# Side-chain substitutions in a nanobody directed at a Corynebacterium oxidoreductase

The target was an LLM class flavin-dependent oxidoreductase from Corynebacterium, represented by a sequence that may be a single domain of the protein.

Target sequence: MHTPLSLIDFCTRYPGESVGKAIERSVTFAQEAEALGFSRIWYSEHHNMTRIISSAPAVLIAHVGAKTEKIRLGAGGVMLPNHAPYVIAEQFGMLAEMYPDRIDLGAVS

Starting binder, a 122-residue nanobody: QVQLVESGGGLVQAGGSLRLSCAASGRTVSVVVVGWFRQAPGKERDIVAAIFLSTGNLYYADSVKGRFTISRDNAKNTVYLQMNSLKPEDTAVYYCNAVSKIPGTNRYRHSWGQGTQVTVSS

Predicted structure:
């Protein structure tokens, strides 16, 4: 039985880089991972991730979903103290409608 | 468009080391990912390691983490797989795969090497 292949994207923003460039790199990474045969990317908060990206994971996932075909996209670092629960439920419900069978919401830690 | 030549395979005893090389030629500027795959007899071809050239991100399968290291030499257009602490279950044909982006599209092309046999005896 073959285990599905997953990656973690920390959406690192390099010194002097715009948020838009970091997002573009995440799109490229997902497209390349999909091309190489990966099944899923987890988007996880990390010390190098910009506050804007980490506070709105659903926005990033919506954008990446529109630029990929079948790779699954998940939020693996969503901390309830950092996000209103009803906002998360609405956003991911909407994502699941936009990308059927492609959206994951994992337990943080 | 991209030609890959693998080398460095062979017979080695368990606990030993080998270094595989994947030399690329042709339109190498279009290559965005290089992956090492392996296929044991009767098994599917599985990814072992990959280097994502645009980000520098690395991937390793759990079965090889801590033992294998993927790296590149841009001057030689070569990607390496250093394999340490080899085990009999690492026995397989190892293939290099280059993923190239097709200009002006969101589509990708794969180029495969011929494969190199790695045999680990106990």

The site comprised a helical surface running from target Arg25 to Leu36, a strand from Ser6 to Asp9, and loop residues including Leu5 and Phe38. Residues were numbered sequentially along each chain, without an antibody numbering scheme. All structures and binding effects were computed predictions rather than measurements. Each trial mutated the best design so far, termed the parent, and was compared with it.

## Trial 1: F52L

Predicted binding by the F52L variant trailed far behind that of the parent. In the binder's CDR2, Phe52 had rested against target Leu7, Phe29, Glu32 and Ala33, whereas the variant could not be placed reliably. Leucine is also hydrophobic, which suggested that the size or flatness of the ring mattered.

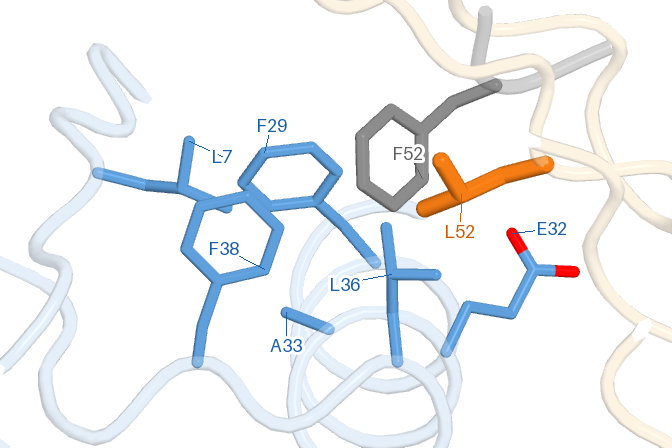
F52L beside target Leu7, Phe29, Glu32 and Ala33, with the old side chain in gray, the new one in orange and target residues in blue. Each close-up shows one of several predicted models, with close polar atoms joined by dashes; the text follows the consensus of the predictions, so the two can differ.

## Trial 2: V33D

The V33D variant looked, in the model, like a far worse binder than the parent. Val33 of CDR1 had contacted target Glu32 and Leu36, and no dependable complex emerged with aspartate. A carboxylate was probably ill suited to lying between another acid and a hydrophobic side chain.

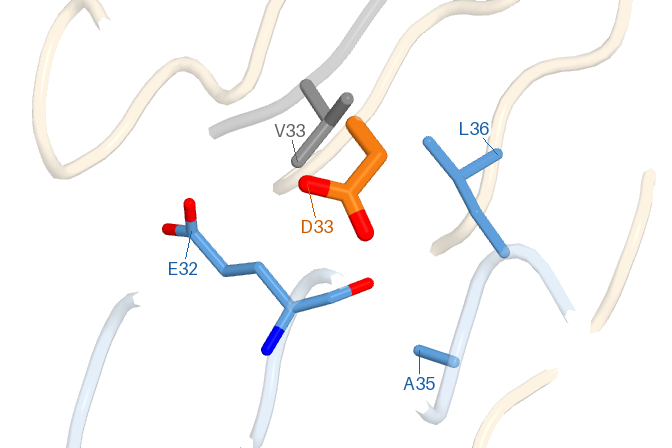
V33D with target Glu32, Ala35 and Leu36.

## Trial 3: V32R/N57I/H110W

By the model's reckoning, the V32R/N57I/H110W variant was a much weaker binder than the parent. Binder Val32 had touched target Glu32, binder Asn57 had lain against target Phe29, and His110 of CDR3 had hydrogen-bonded to the backbone of target Ala35. The variant's position was uncertain, and the loss could not be assigned to one mutation.

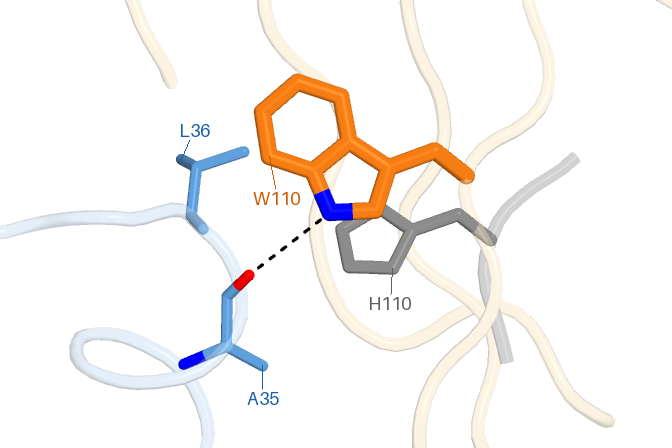
H110W with target Ala35 and Leu36.

## Trial 4: N57I

With N57I alone, predicted affinity stayed about where it was, and the parent was retained. Ile57 in CDR2 kept the contact with target Phe29, although binder Ser54 lost its hydrogen bond to target Glu32. The preceding loss therefore probably involved V32R, H110W or the combination of mutations.

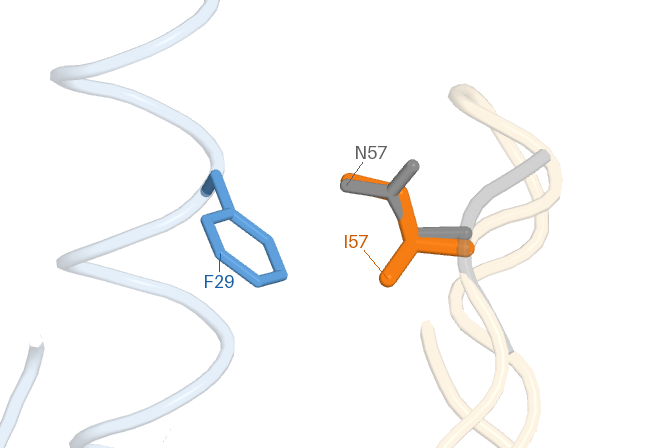
N57I beside target Phe29.

## Trial 5: N57R/V99L/R107K

Introducing N57R/V99L/R107K gave tighter predicted binding, and this variant became the parent. Binder Arg57 still met target Phe29 and added a hydrogen bond to the backbone of target Ile8. In CDR3, Leu99 reached target Glu32, Ala35 and Leu36, where valine had met only Leu36. Neither arginine nor lysine at binder position 107 engaged the target consistently.

Elsewhere, target Leu36 exchanged its contacts with framework Phe37 and Ile47 for one with binder Phe52, which lost contact with target Ala33. The longer reach at positions 57 and 99 plausibly explained the gain, but no mutation was isolated.

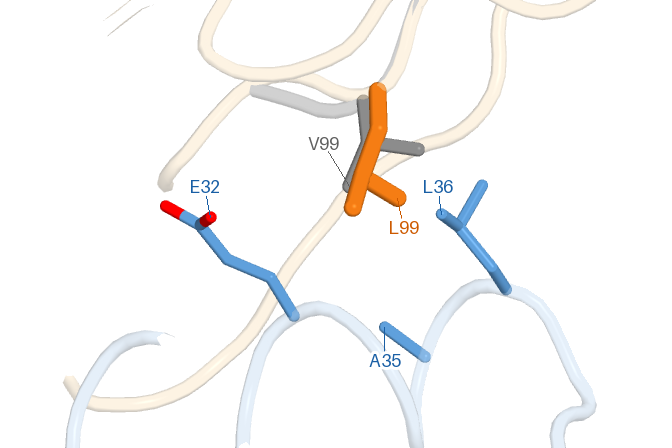
V99L with target Glu32, Ala35 and Leu36.

## Trial 6: F52Y

Modelled binding by the F52Y variant fell far short of the parent's. Binder Phe52 had been seated against target Phe29, Glu32 and Leu36, but tyrosine yielded no trustworthy arrangement. Its added hydroxyl may have lacked either room or a polar partner.

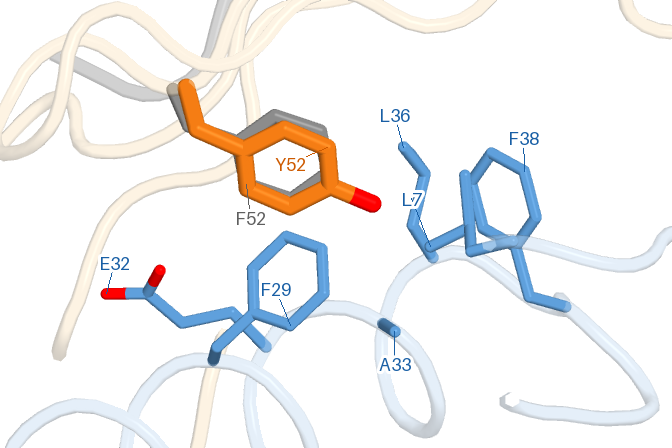
F52Y among target residues including Phe29, Glu32 and Leu36.

## Trial 7: F52W/R57N/L99N

The F52W/R57N/L99N variant appeared in the prediction to be a far poorer binder than the parent, and no reliable complex was obtained. The mutations enlarged the binder's ring beside target Phe29, removed the arginine that reached target Ile8, and put a polar amide where leucine had met target Glu32, Ala35 and Leu36. Any of these could have contributed.

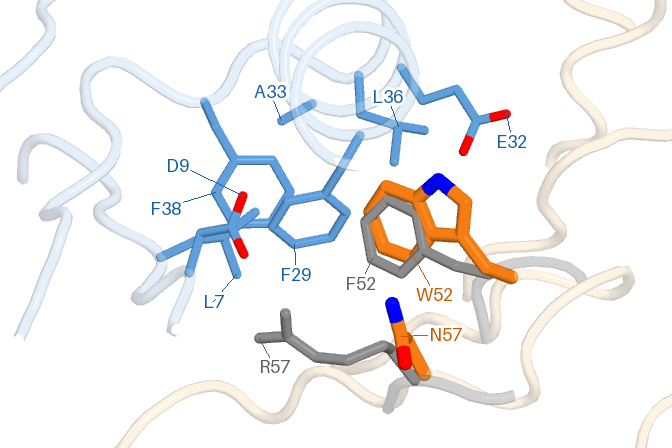
F52W/R57N laid onto the parent's pose, near target Leu7, Asp9, Phe29 and Glu32.

## Trial 8: T55V

The model rated the T55V variant a stronger binder than the parent, which it replaced. Thr55 in CDR2 had contacted only target Arg25, whereas valine also met Thr28 and Phe29, and the hydrogen bond from binder Ser54 to target Glu32 reappeared. Exchanging a hydroxyl for a methyl group changes size little, so the benefit probably came from a better nonpolar match to the helix.

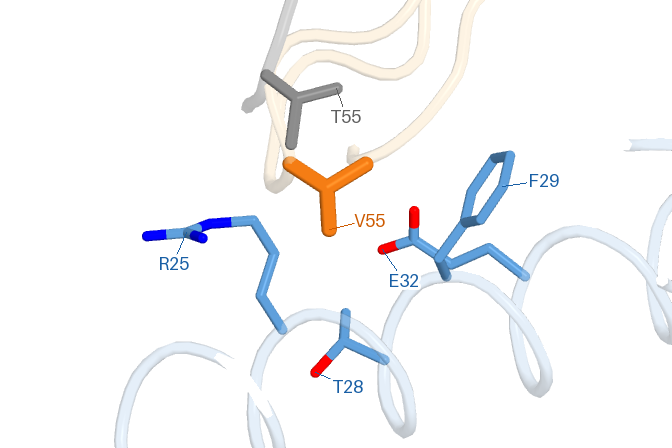
T55V with target Arg25, Thr28, Phe29 and Glu32.

## Trial 9: Y59W

With Y59W, computed affinity was essentially unchanged, and the mutation was not kept. Tyr59 of CDR2 had covered target Leu7 and Phe38. Tryptophan preserved these contacts, reached target Leu5 and hydrogen-bonded to the backbone of target Ser6. The contacts did not explain why this brought no advantage.

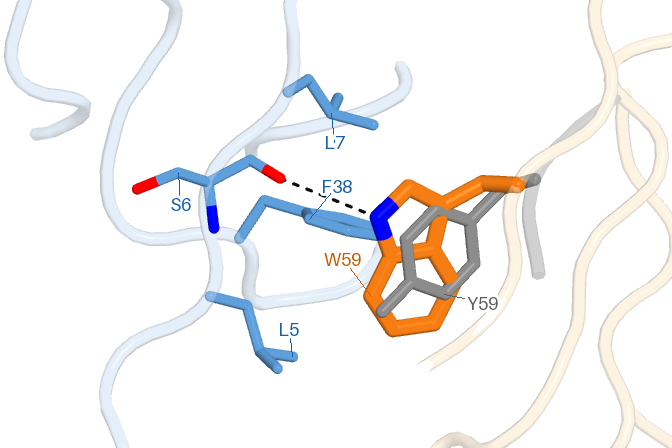
Y59W with target Leu5, Ser6, Leu7 and Phe38.

## Trial 10: F52H/Y59F/L99I

Introducing F52H/Y59F/L99I led to much looser predicted binding, with no well-defined placement on the target. The binder carried a smaller, more polar ring where it had met target Phe29, lacked a hydroxyl near target Leu7 and Phe38, and had altered branching near target Glu32 and Ala35. Earlier single mutations at position 52 made histidine the leading suspect, although its effect was not separated.

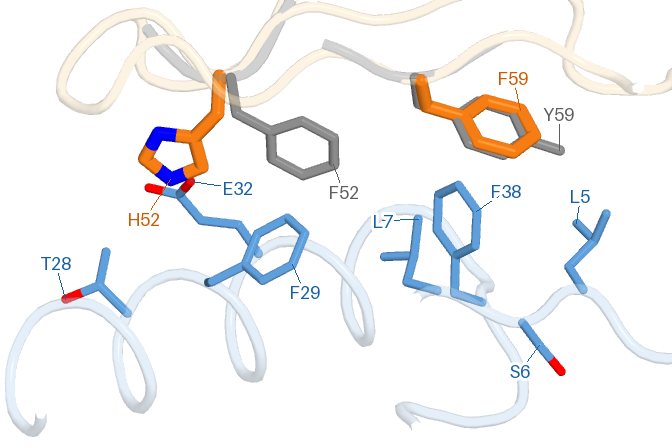
F52H/Y59F laid onto the parent's pose, near target Leu7, Phe29, Glu32 and Phe38.

## Trial 11: Y108H

Predicted binding by the Y108H variant resembled that of the parent, which was retained. Tyr108 in CDR3 had lain against target Gln31, Glu32 and Ala35. Histidine gave up the Glu32 contact, while binder Asn106 settled against target Gln31. A smaller ring apparently sufficed here.

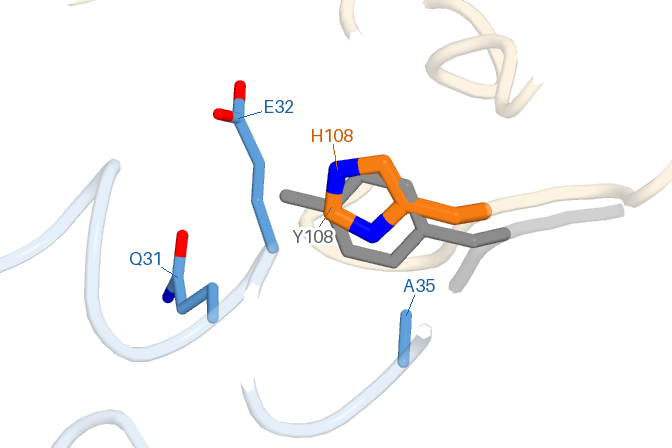
Y108H with target Gln31, Glu32 and Ala35.

## Trial 12: R57Y

In the model, the R57Y variant looked like neither a better nor a worse binder than the parent, so arginine remained. Binder Tyr57 lost the hydrogen bond to target Ile8 but kept contact with target Phe29 and added Arg25. Either the bond contributed little or the new packing compensated for it.

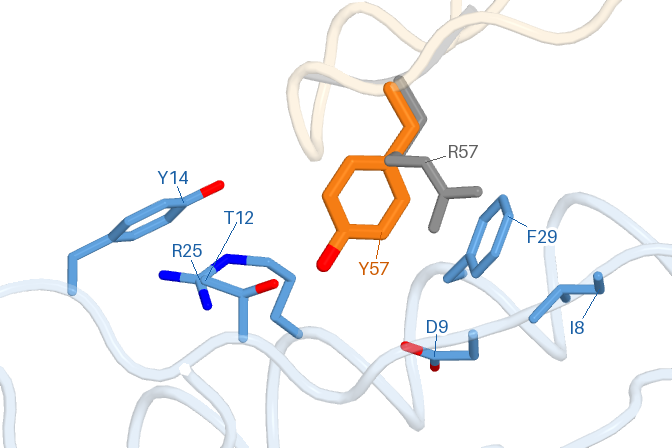
R57Y among target residues including Ile8, Arg25 and Phe29.

## Trial 13: N106G

By the model's estimate, the N106G variant was about as good a binder as the parent, and it was not carried forward. Asn106 of CDR3 had only grazed target Gln31, and glycine made no persistent contact, consistent with a peripheral position.

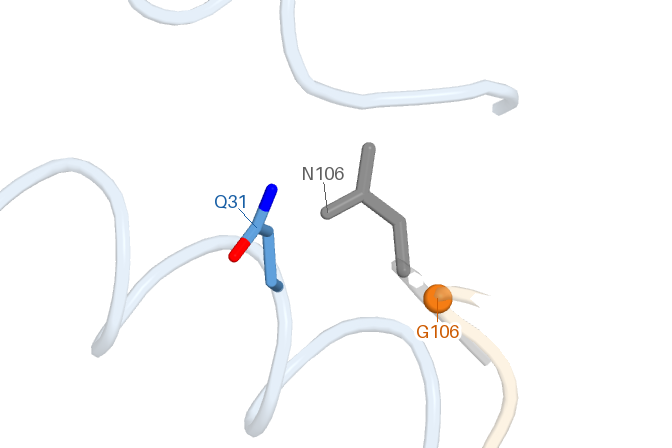
N106G beside target Gln31.

## Trial 14: S54I

With S54I, expected affinity held roughly level, leaving the parent in place. The hydrogen bond from Ser54 of CDR2 to target Glu32 gave way to glancing contacts with target Thr28 and Glu32, and framework Ile47 lost contact with target Leu5. As with N57I, this hydrogen bond seemed dispensable.

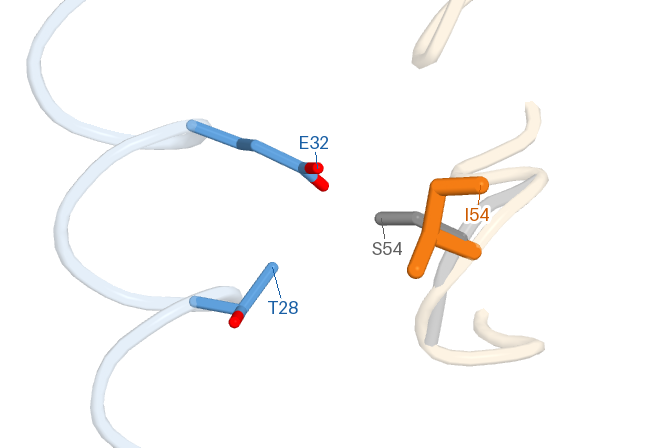
S54I with target Thr28 and Glu32.

## Trial 15: A50K/Y59M/H110W

When A50K/Y59M/H110W was introduced, modelled binding became far looser, and the variant could not be positioned with confidence. Lysine placed a long, charged side chain where binder Ala50 had brushed target Leu36, and methionine removed the ring over target Leu7 and Phe38. Tryptophan replaced binder His110, which had hydrogen-bonded to target Ala35 and contacted Leu36. H110W had also featured in the large loss of trial 3, but neither trial isolated it.

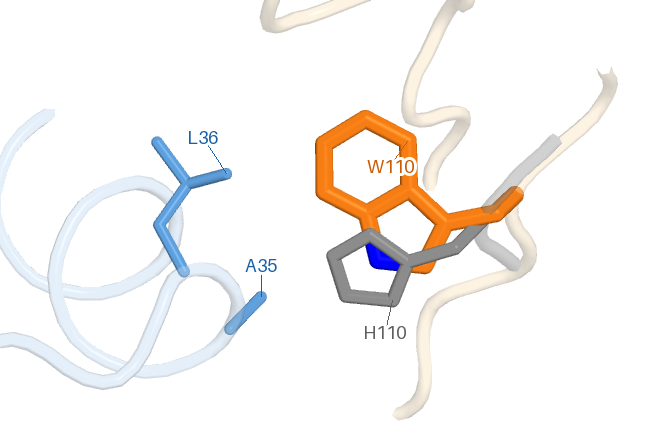
H110W beside target Ala35 and Leu36.

## Trial 16: F52L/V55Y/R57W

Computed binding by the F52L/V55Y/R57W variant lagged far behind that of the parent, and its bound geometry was unresolved. All three original binder residues had contacted target Phe29. Bulky rings at positions 55 and 57 may have crowded this area, but F52L had caused a large loss in the starting design and might have sufficed here.

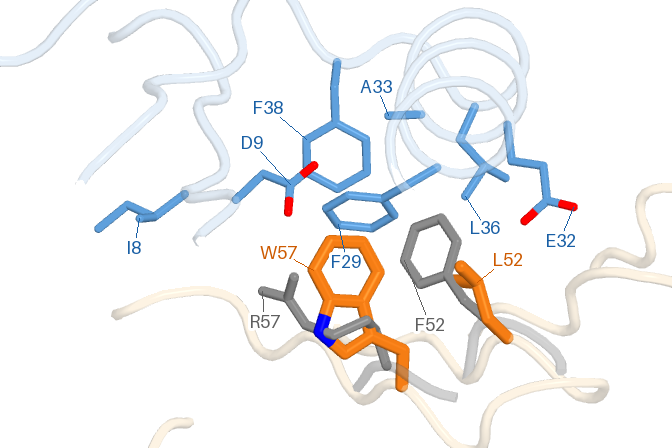
F52L/R57W laid onto the parent's pose, near target Ile8, Asp9, Phe29 and Glu32.

## The design carrying T55V/N57R/V99L/R107K

The best design combined the mutations of trials 5 and 8 and was predicted to bind far better than the starting nanobody, through a confidently modelled interface.

Final sequence: QVQLVESGGGLVQAGGSLRLSCAASGRTVSVVVVGWFRQAPGKERDIVAAIFLSVGRLYYADSVKGRFTISRDNAKNTVYLQMNSLKPEDTAVYYCNALSKIPGTNKYRHSWGQGTQVTVSS

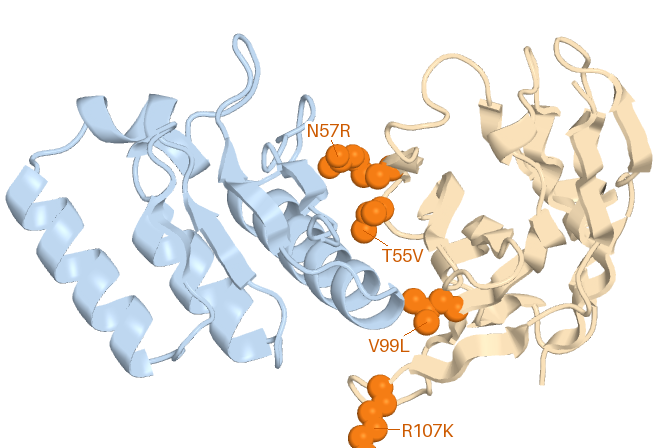
The whole final complex, with the target in pale blue, the binder in pale orange and side chains that differ from the start as orange spheres.

Overall, the predictions favored largely nonpolar coverage of the target's helical surface around Phe29, Glu32 and Leu36, with binder Ile47 and Tyr59 covering the adjacent target Leu5, Leu7 and Phe38. The clearest preference in the binder was for phenylalanine at 52: leucine and tyrosine each caused a large loss, as did combinations containing tryptophan or histidine. Valine was preferred to aspartate at 33 and to threonine at 55. Arg57 and Leu99 were favored as part of a joint change with Lys107, although tyrosine served about equally well at 57.

The binder tolerated tryptophan at 59, histidine at 108, isoleucine at 54 and glycine at 106 without evident gain, and an extra hydrogen bond did not reliably improve predicted affinity. The predictions argued most directly against replacing binder Phe52 or placing an acid at 33. Less directly, because the evidence came from combined mutations, they favored keeping binder Val32, Ala50 and His110 over long cationic side chains at 32 and 50 or tryptophan at 110.